The target is a putative pterin-4-alpha-carbinolamine dehydratase.

Target sequence: MNRLSASERQAALRELPGWLELEEREAIGRSYQFKDFSEAFGFMTRVALAAEKADHHPEWRNVYRTVDVVLTTHDAGGVTERDVKLAKAMDAIAERCGAR

Starting nanobody, numbered sequentially along the chain: EVQLVESGGGLVQPGGSLTLSCAASGFPIRFFLMAWYRQAPGKKRELVAYISISGLKLYMKSVKGRFTISRDNAKNSVYLQMNSLRAEDTAVYYCAAESVKTDEEYWGQGTLVTVSS

Modelled complex:
């Protein structure tokens, strides 16, 4: 599993509206806003199942209706296809949970 | 009564620096996600930088390493330090606040930044 080149990461981010880069890490991140805590927790529960199946897990934090997410691949020292794939899955799940 | 007011924009030469400020009134920013957006002439508004209530800071790639977002909840303000400015950074910059608790969302009127020789 290989760290994406700068051009590959930019191409991936063009398909991931709402995902941005962290300042001092080779990582991408996004904040999701849901209607309420129940929807935010439901999103996290569905993502947790997907992450476990993929054996790839986010660094994340929940406060009320907000979920902050950071994706990176520690073994690769940066962002890989696994991060991009999980980000896409998270966006799809979030949409079904009413994120904005 | 609720207001976000941006300030600090102006004309600056390439390579220069500016600090944008956004002062909130009518609500405490403590439970709000704060962001800076910009809109250049003829382009869509884009998210530049974001700071969560937990202090997570995110940046678009073109400003990463040059811009720094920060918040001061006691002064009810958010800032964007812009260094190494380029002509491409010319835009109207908007401050935005989004509640982590409710569906409240507030926008400022914007401050113009022009980077030109």

All structures and binding outcomes here are computed predictions, not experimental measurements.

Problem: Were the binder to carry Ser52 to Arg in CDR2 and Ser99 to Asp in CDR3, how would it fare relative to the starting design?

Solution: It is predicted to fare far worse. Originally, Ser52 hydrogen-bonds to target Asp68, and the backbone of Ser99 to target Arg65. The mutant cannot be placed reliably on the target, and we cannot tell which change is responsible. The starting design remains the current lead.

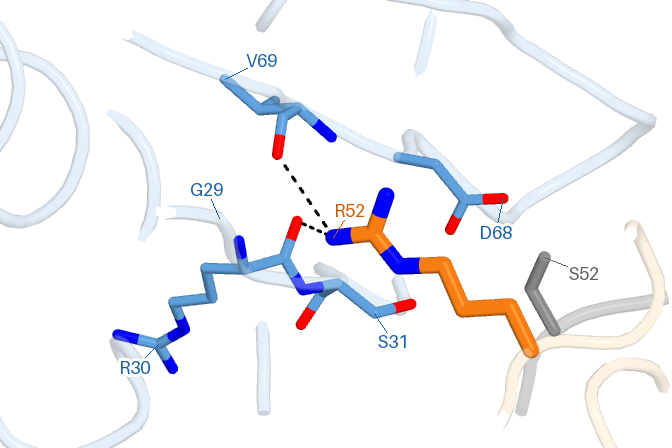
Ser52 to Arg near target Ser31 and Asp68, with the old side chain gray, the new one orange and target residues blue. Throughout, dashed lines are the polar contacts of just the one model drawn; the description keeps to bonds found in a majority of the models.

Problem: Are Phe31 to Gly and Leu33 to Gly, both in CDR1, likely to make the binder stickier?

Solution: No, predicted binding is about the same, and neither is kept. Phe31 gives up its contact with target Tyr64, and position 33 loses most of its packing against target Gln33 and Thr66. New hydrogen bonds elsewhere, including binder Ser54 to target Asp68, may compensate.

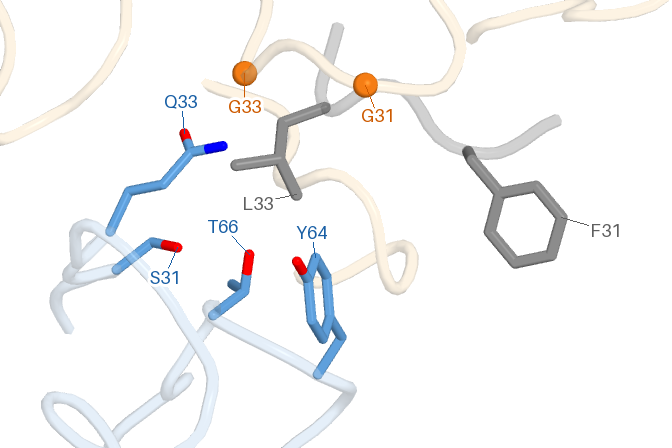
Phe31 to Gly and Leu33 to Gly, with target Gln33, Tyr64 and Thr66.

Problem: Should Lys57 to Arg, in CDR2, be considered a gain-of-binding mutant?

Solution: No, it is computed to be neutral, so Lys57 stays. Lysine only grazes target Glu21, Leu22 and Glu23, whereas arginine forms salt bridges with target Glu23 and Glu24. Such charge pairs may barely repay the cost of shedding water.

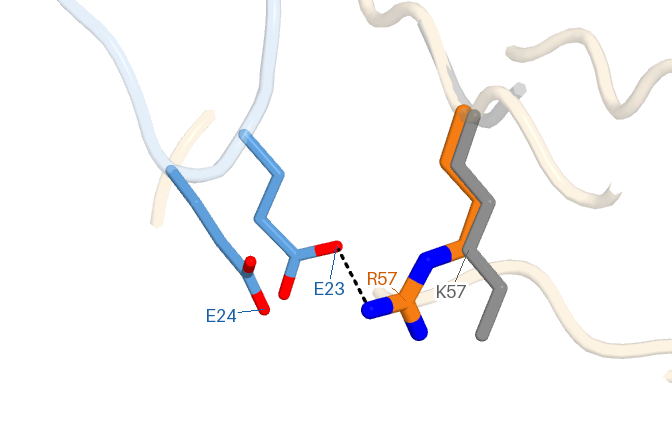
Lys57 to Arg, with target Glu23 and Glu24.

Problem: Would Ser52 to Asn and Ser54 to Tyr, both in CDR2, strengthen the binder's grip?

Solution: Yes, the modelled grip strengthens, and this mutant becomes the current lead. Asn52 retains the hydrogen bond to target Asp68 and also packs against it. Tyr54 gives up serine's hydrogen bond to target Arg61 but lies against both Arg61 and Val63. The larger side chains plausibly cover this strand surface better, though neither can be credited alone.

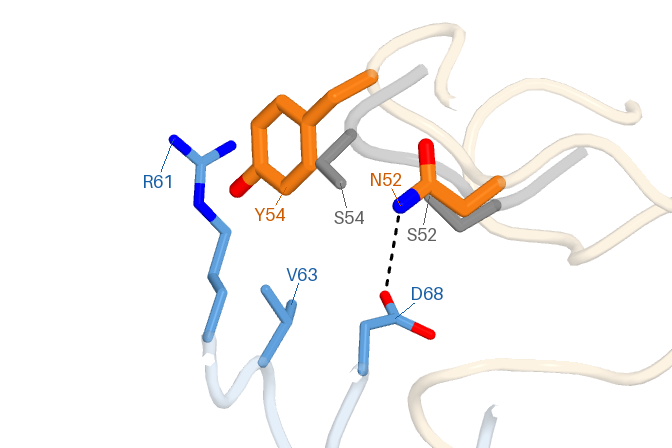
Ser52 to Asn and Ser54 to Tyr, with target Arg61, Val63 and Asp68.

Problem: With Val100 to Glu in CDR3, how would the binder compare with the current lead?

Solution: It is expected to do far worse, so Val100 stays. Valine rests on target Thr66 while its backbone hydrogen-bonds to target Arg65 and Thr66. Glutamate loses these contacts, touching target Val63 and bringing its negative charge near target Asp68. Lost backbone bonding and repulsion probably both contribute.

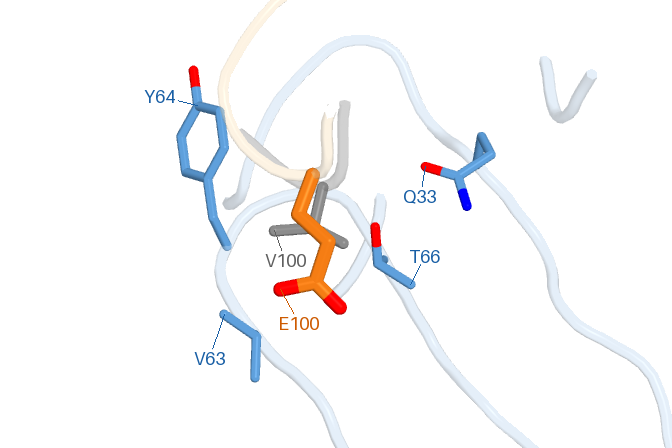
Val100 to Glu, with target Val63, Tyr64 and Thr66.

Problem: Are Lys57 to His in CDR2 and Lys101 to Asn in CDR3 likely to make the binder stickier?

Solution: No, it is predicted to be far less sticky, and both lysines stay. Lys57 lies against target Glu23 and pairs with its backbone, while Lys101 leans on target Tyr64. The mutant has no dependable bound arrangement, so the damage could come from either site.

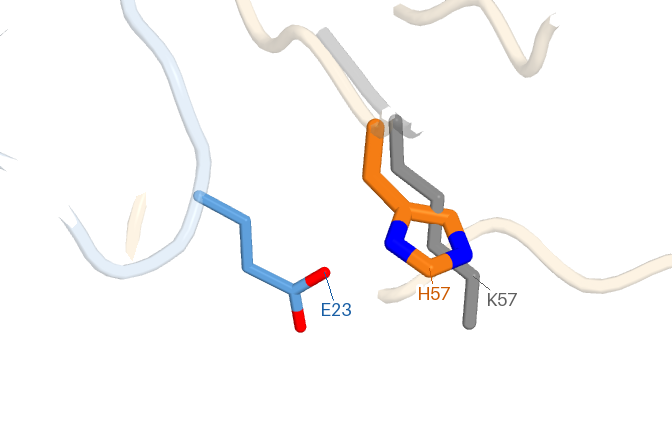
Lys57 to His, with target Glu23.

Problem: Does Leu58 to Glu, in CDR2, count as a gain-of-binding change?

Solution: No, it brings a large computed loss and is dropped. Leu58 nestles against target Leu20, Glu21, Leu22 and Gly29, a largely nonpolar patch. No convincing complex emerges with glutamate, plausibly because it would bury a charge among leucines and beside another acid.

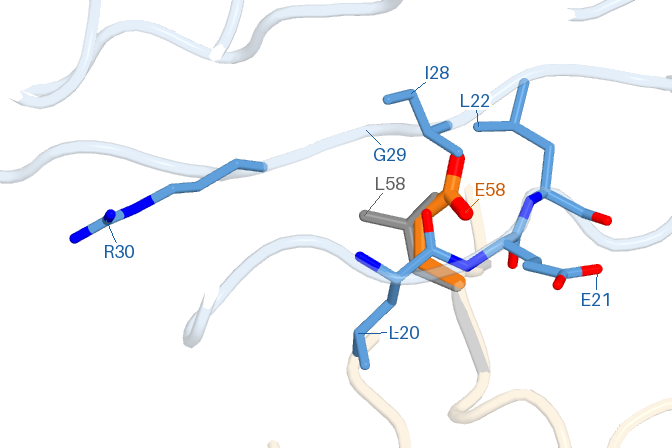
Leu58 to Glu, overlaid on the earlier design's pose, with target Leu20, Glu21, Leu22 and Gly29.

Problem: Would Glu105 to Gln, in CDR3, tighten the binder's hold?

Solution: No, predicted binding stays roughly where it was, and Glu105 is retained. Its salt bridge with target Arg100 dwindles to a glancing contact with neutral glutamine, suggesting that this bridge contributes little.

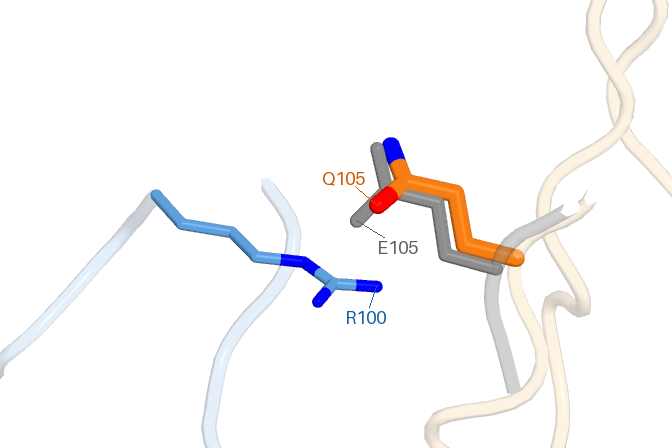
Glu105 to Gln, with target Arg100.

Problem: Were the binder to carry Asn52 to Arg in CDR2, how would it fare?

Solution: It is predicted to fare worse, so Asn52 stays. Arginine replaces the hydrogen bond to target Asp68 with a salt bridge, and hydrogen-bonds to target Ser31 and the backbones of Arg30 and Val69. However, binder Tyr54 comes away from target Val63. The long side chain may gain its contacts at the expense of the surrounding fit.

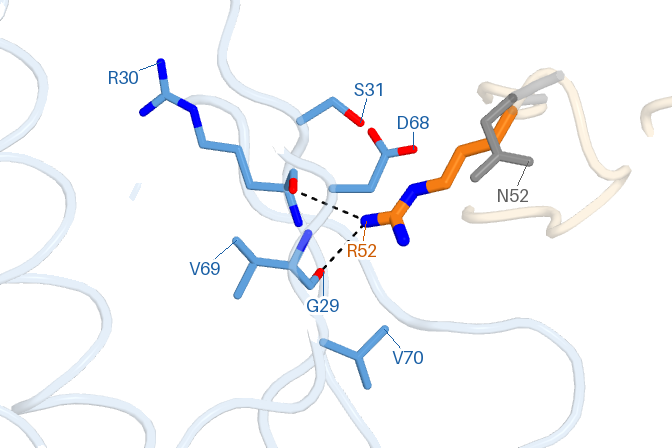
Asn52 to Arg, with target Arg30, Ser31, Asp68 and Val69.

Problem: Is Asn52 to Glu likely to make the binder stickier?

Solution: No, modelled binding is about unchanged, and Asn52 stays. Glutamate still packs against target Asp68, but like charges replace the hydrogen bond, and binder Tyr54 again leaves target Val63. A new hydrogen bond from binder Tyr50 to the backbone of target Arg30 may compensate, though the contacts do not fully explain this tolerance.

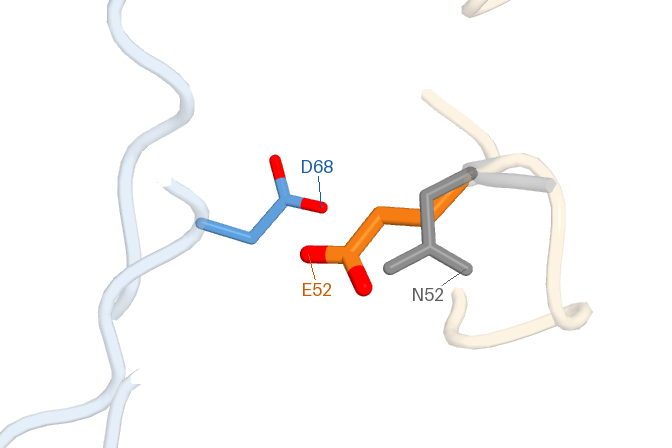
Asn52 to Glu, with target Asp68.

Problem: Should Glu98 to Asp, in CDR3, be considered a gain-of-binding mutant?

Solution: Yes, it gains predicted binding and becomes the current lead. The shorter acid keeps the salt bridge to target Arg100 but no longer presses on target Gln33, and binder Glu105 now packs against Arg100. A shorter reach may seat the loop better. The explanation is incomplete, since binder Asn52 loses its hydrogen bond to target Asp68, and binder Ile53 its contact with target Val63.

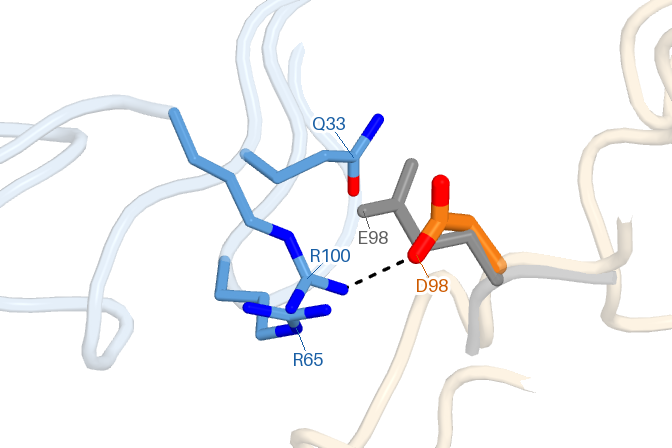
Glu98 to Asp, with target Gln33, Arg65 and Arg100.

Problem: Would Tyr54 to Arg and Leu58 to Ile, both in CDR2, strengthen the grip?

Solution: No, the computed grip weakens greatly, and both are discarded. Tyr54 rests on target Arg61, and Leu58 on the patch around target Leu20 and Leu22, but the mutant finds no reliable placement. Arginine might repel Arg61, and isoleucine's branching might fit the patch poorly; the effects cannot be separated.

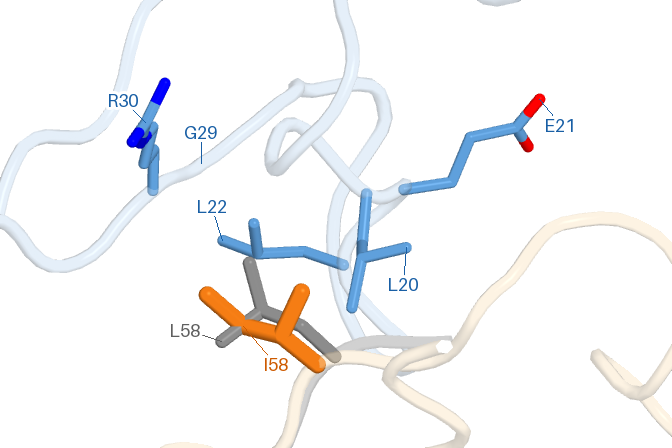
Leu58 to Ile, with target Leu20, Leu22 and Gly29.

Problem: How would a binder with Arg30 to Ser in CDR1 and Asp103 to Leu in CDR3 compare with the current lead?

Solution: It is expected to be on par, and neither change is kept. Binder position 30 has no lasting target contact either way. Asp103 only brushes target Arg65 and Arg100, while leucine packs against target Lys35 and Arg65. That gain may be offset as binder Glu105 loses its packing with target Arg100.

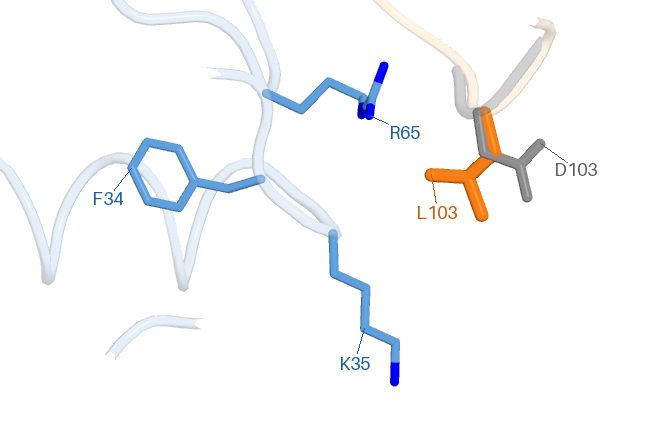
Asp103 to Leu, with target Phe34, Lys35 and Arg65.

Problem: Is Glu104 to Ala, in CDR3, likely to make the binder stickier?

Solution: No, it is predicted to be less sticky, so Glu104 stays. Both side chains scarcely reach target Arg100, so local contacts do not explain the result. Elsewhere, binder Lys61 loses its salt bridge with target Glu21, although binder Asn52 regains its hydrogen bond to target Asp68.

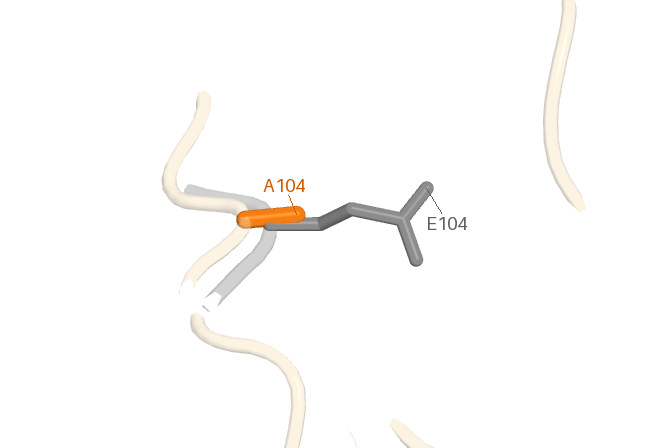
Glu104 to Ala, with no target residue near enough to draw.

Problem: Does Leu33 to Gly in CDR1, on its own, count as a gain-of-binding change?

Solution: Yes, computed binding improves, and this mutant becomes the current lead. By now Leu33 only skims target Ser31, Gln33 and Asp68, and glycine makes no persistent contact. Binder Asn52 recovers its hydrogen bond and packing with target Asp68, while binder Tyr50 sheds some packing and shifts its hydrogen bond from the backbone of target Ser31 to the side chain. Removing bulk may let CDR2 settle. The earlier neutral result with Gly33 involved a different lead and also removed Phe31.

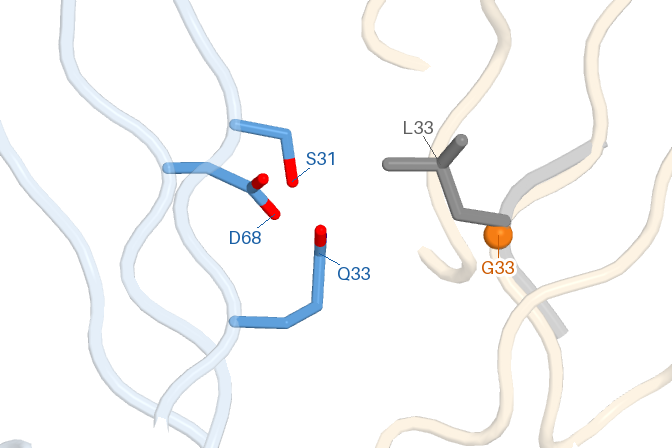
Leu33 to Gly, with target Ser31, Gln33 and Asp68.

Problem: Would Val100 to Leu, in CDR3, strengthen the binder's hold?

Solution: No, the predicted hold is far weaker, and Val100 stays. Valine fits against target Val63 and Thr66, with backbone hydrogen bonds to Arg65 and Thr66; leucine merely grazes Arg65. Binder Asp98, Lys101 and Thr102 also lose interactions with target Arg100, Tyr64 and Arg65, respectively. As with glutamate, a longer side chain seems to unseat the loop.

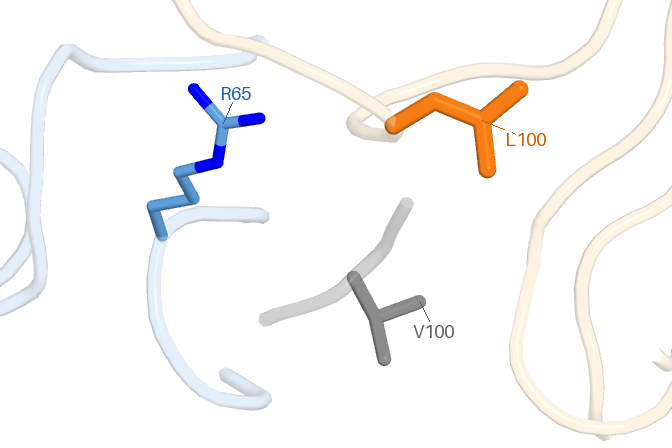
Val100 to Leu near target Arg65, with the old binder overlaid on the new pose.

The best design overall carries Leu33 to Gly, Ser52 to Asn, Ser54 to Tyr and Glu98 to Asp. It is predicted to bind far better than the start, with a confidently modelled interface.

Final sequence: EVQLVESGGGLVQPGGSLTLSCAASGFPIRFFGMAWYRQAPGKKRELVAYINIYGLKLYMKSVKGRFTISRDNAKNSVYLQMNSLRAEDTAVYYCAADSVKTDEEYWGQGTLVTVSS

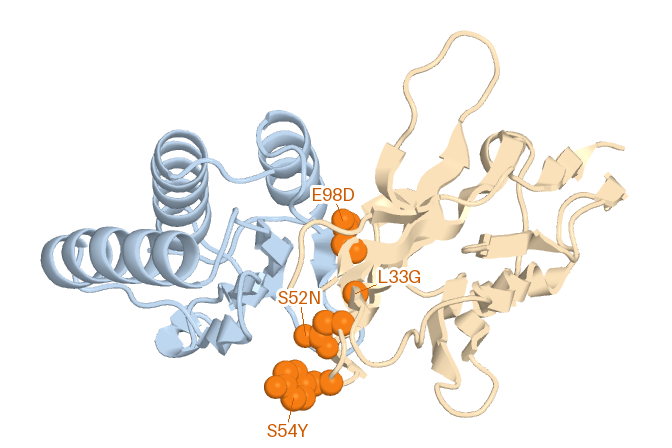
The final complex, with the target pale blue, the binder pale orange and side chains that differ from the start as orange spheres.

What, then, does this target want? The predictions favor a binder anchored through CDR2 and CDR3. In CDR2, they favor leucine at 58 against target Leu20, Leu22 and Gly29, flanked by backbone pairing from binder Lys57 and Tyr59 to target Glu23 and Glu21. They also favor polar Asn52 at target Asp68 together with aromatic Tyr54 over target Arg61 and Val63 and, in that setting, glycine at binder position 33.

In CDR3, they favor compact valine at 100, its backbone bonded to target Arg65 and Thr66, and a short acid at 98 facing target Arg100. Binder Glu104 is worth keeping despite its scant contact.

They disfavor an acid at binder position 58, arginine at 52, and glutamate or leucine at 100. The paired replacements at 57 and 101, and at 54 and 58, also warrant caution. Added salt bridges bring no predicted gain here, so side-chain fit and preserved backbone pairing appear to be the better guides.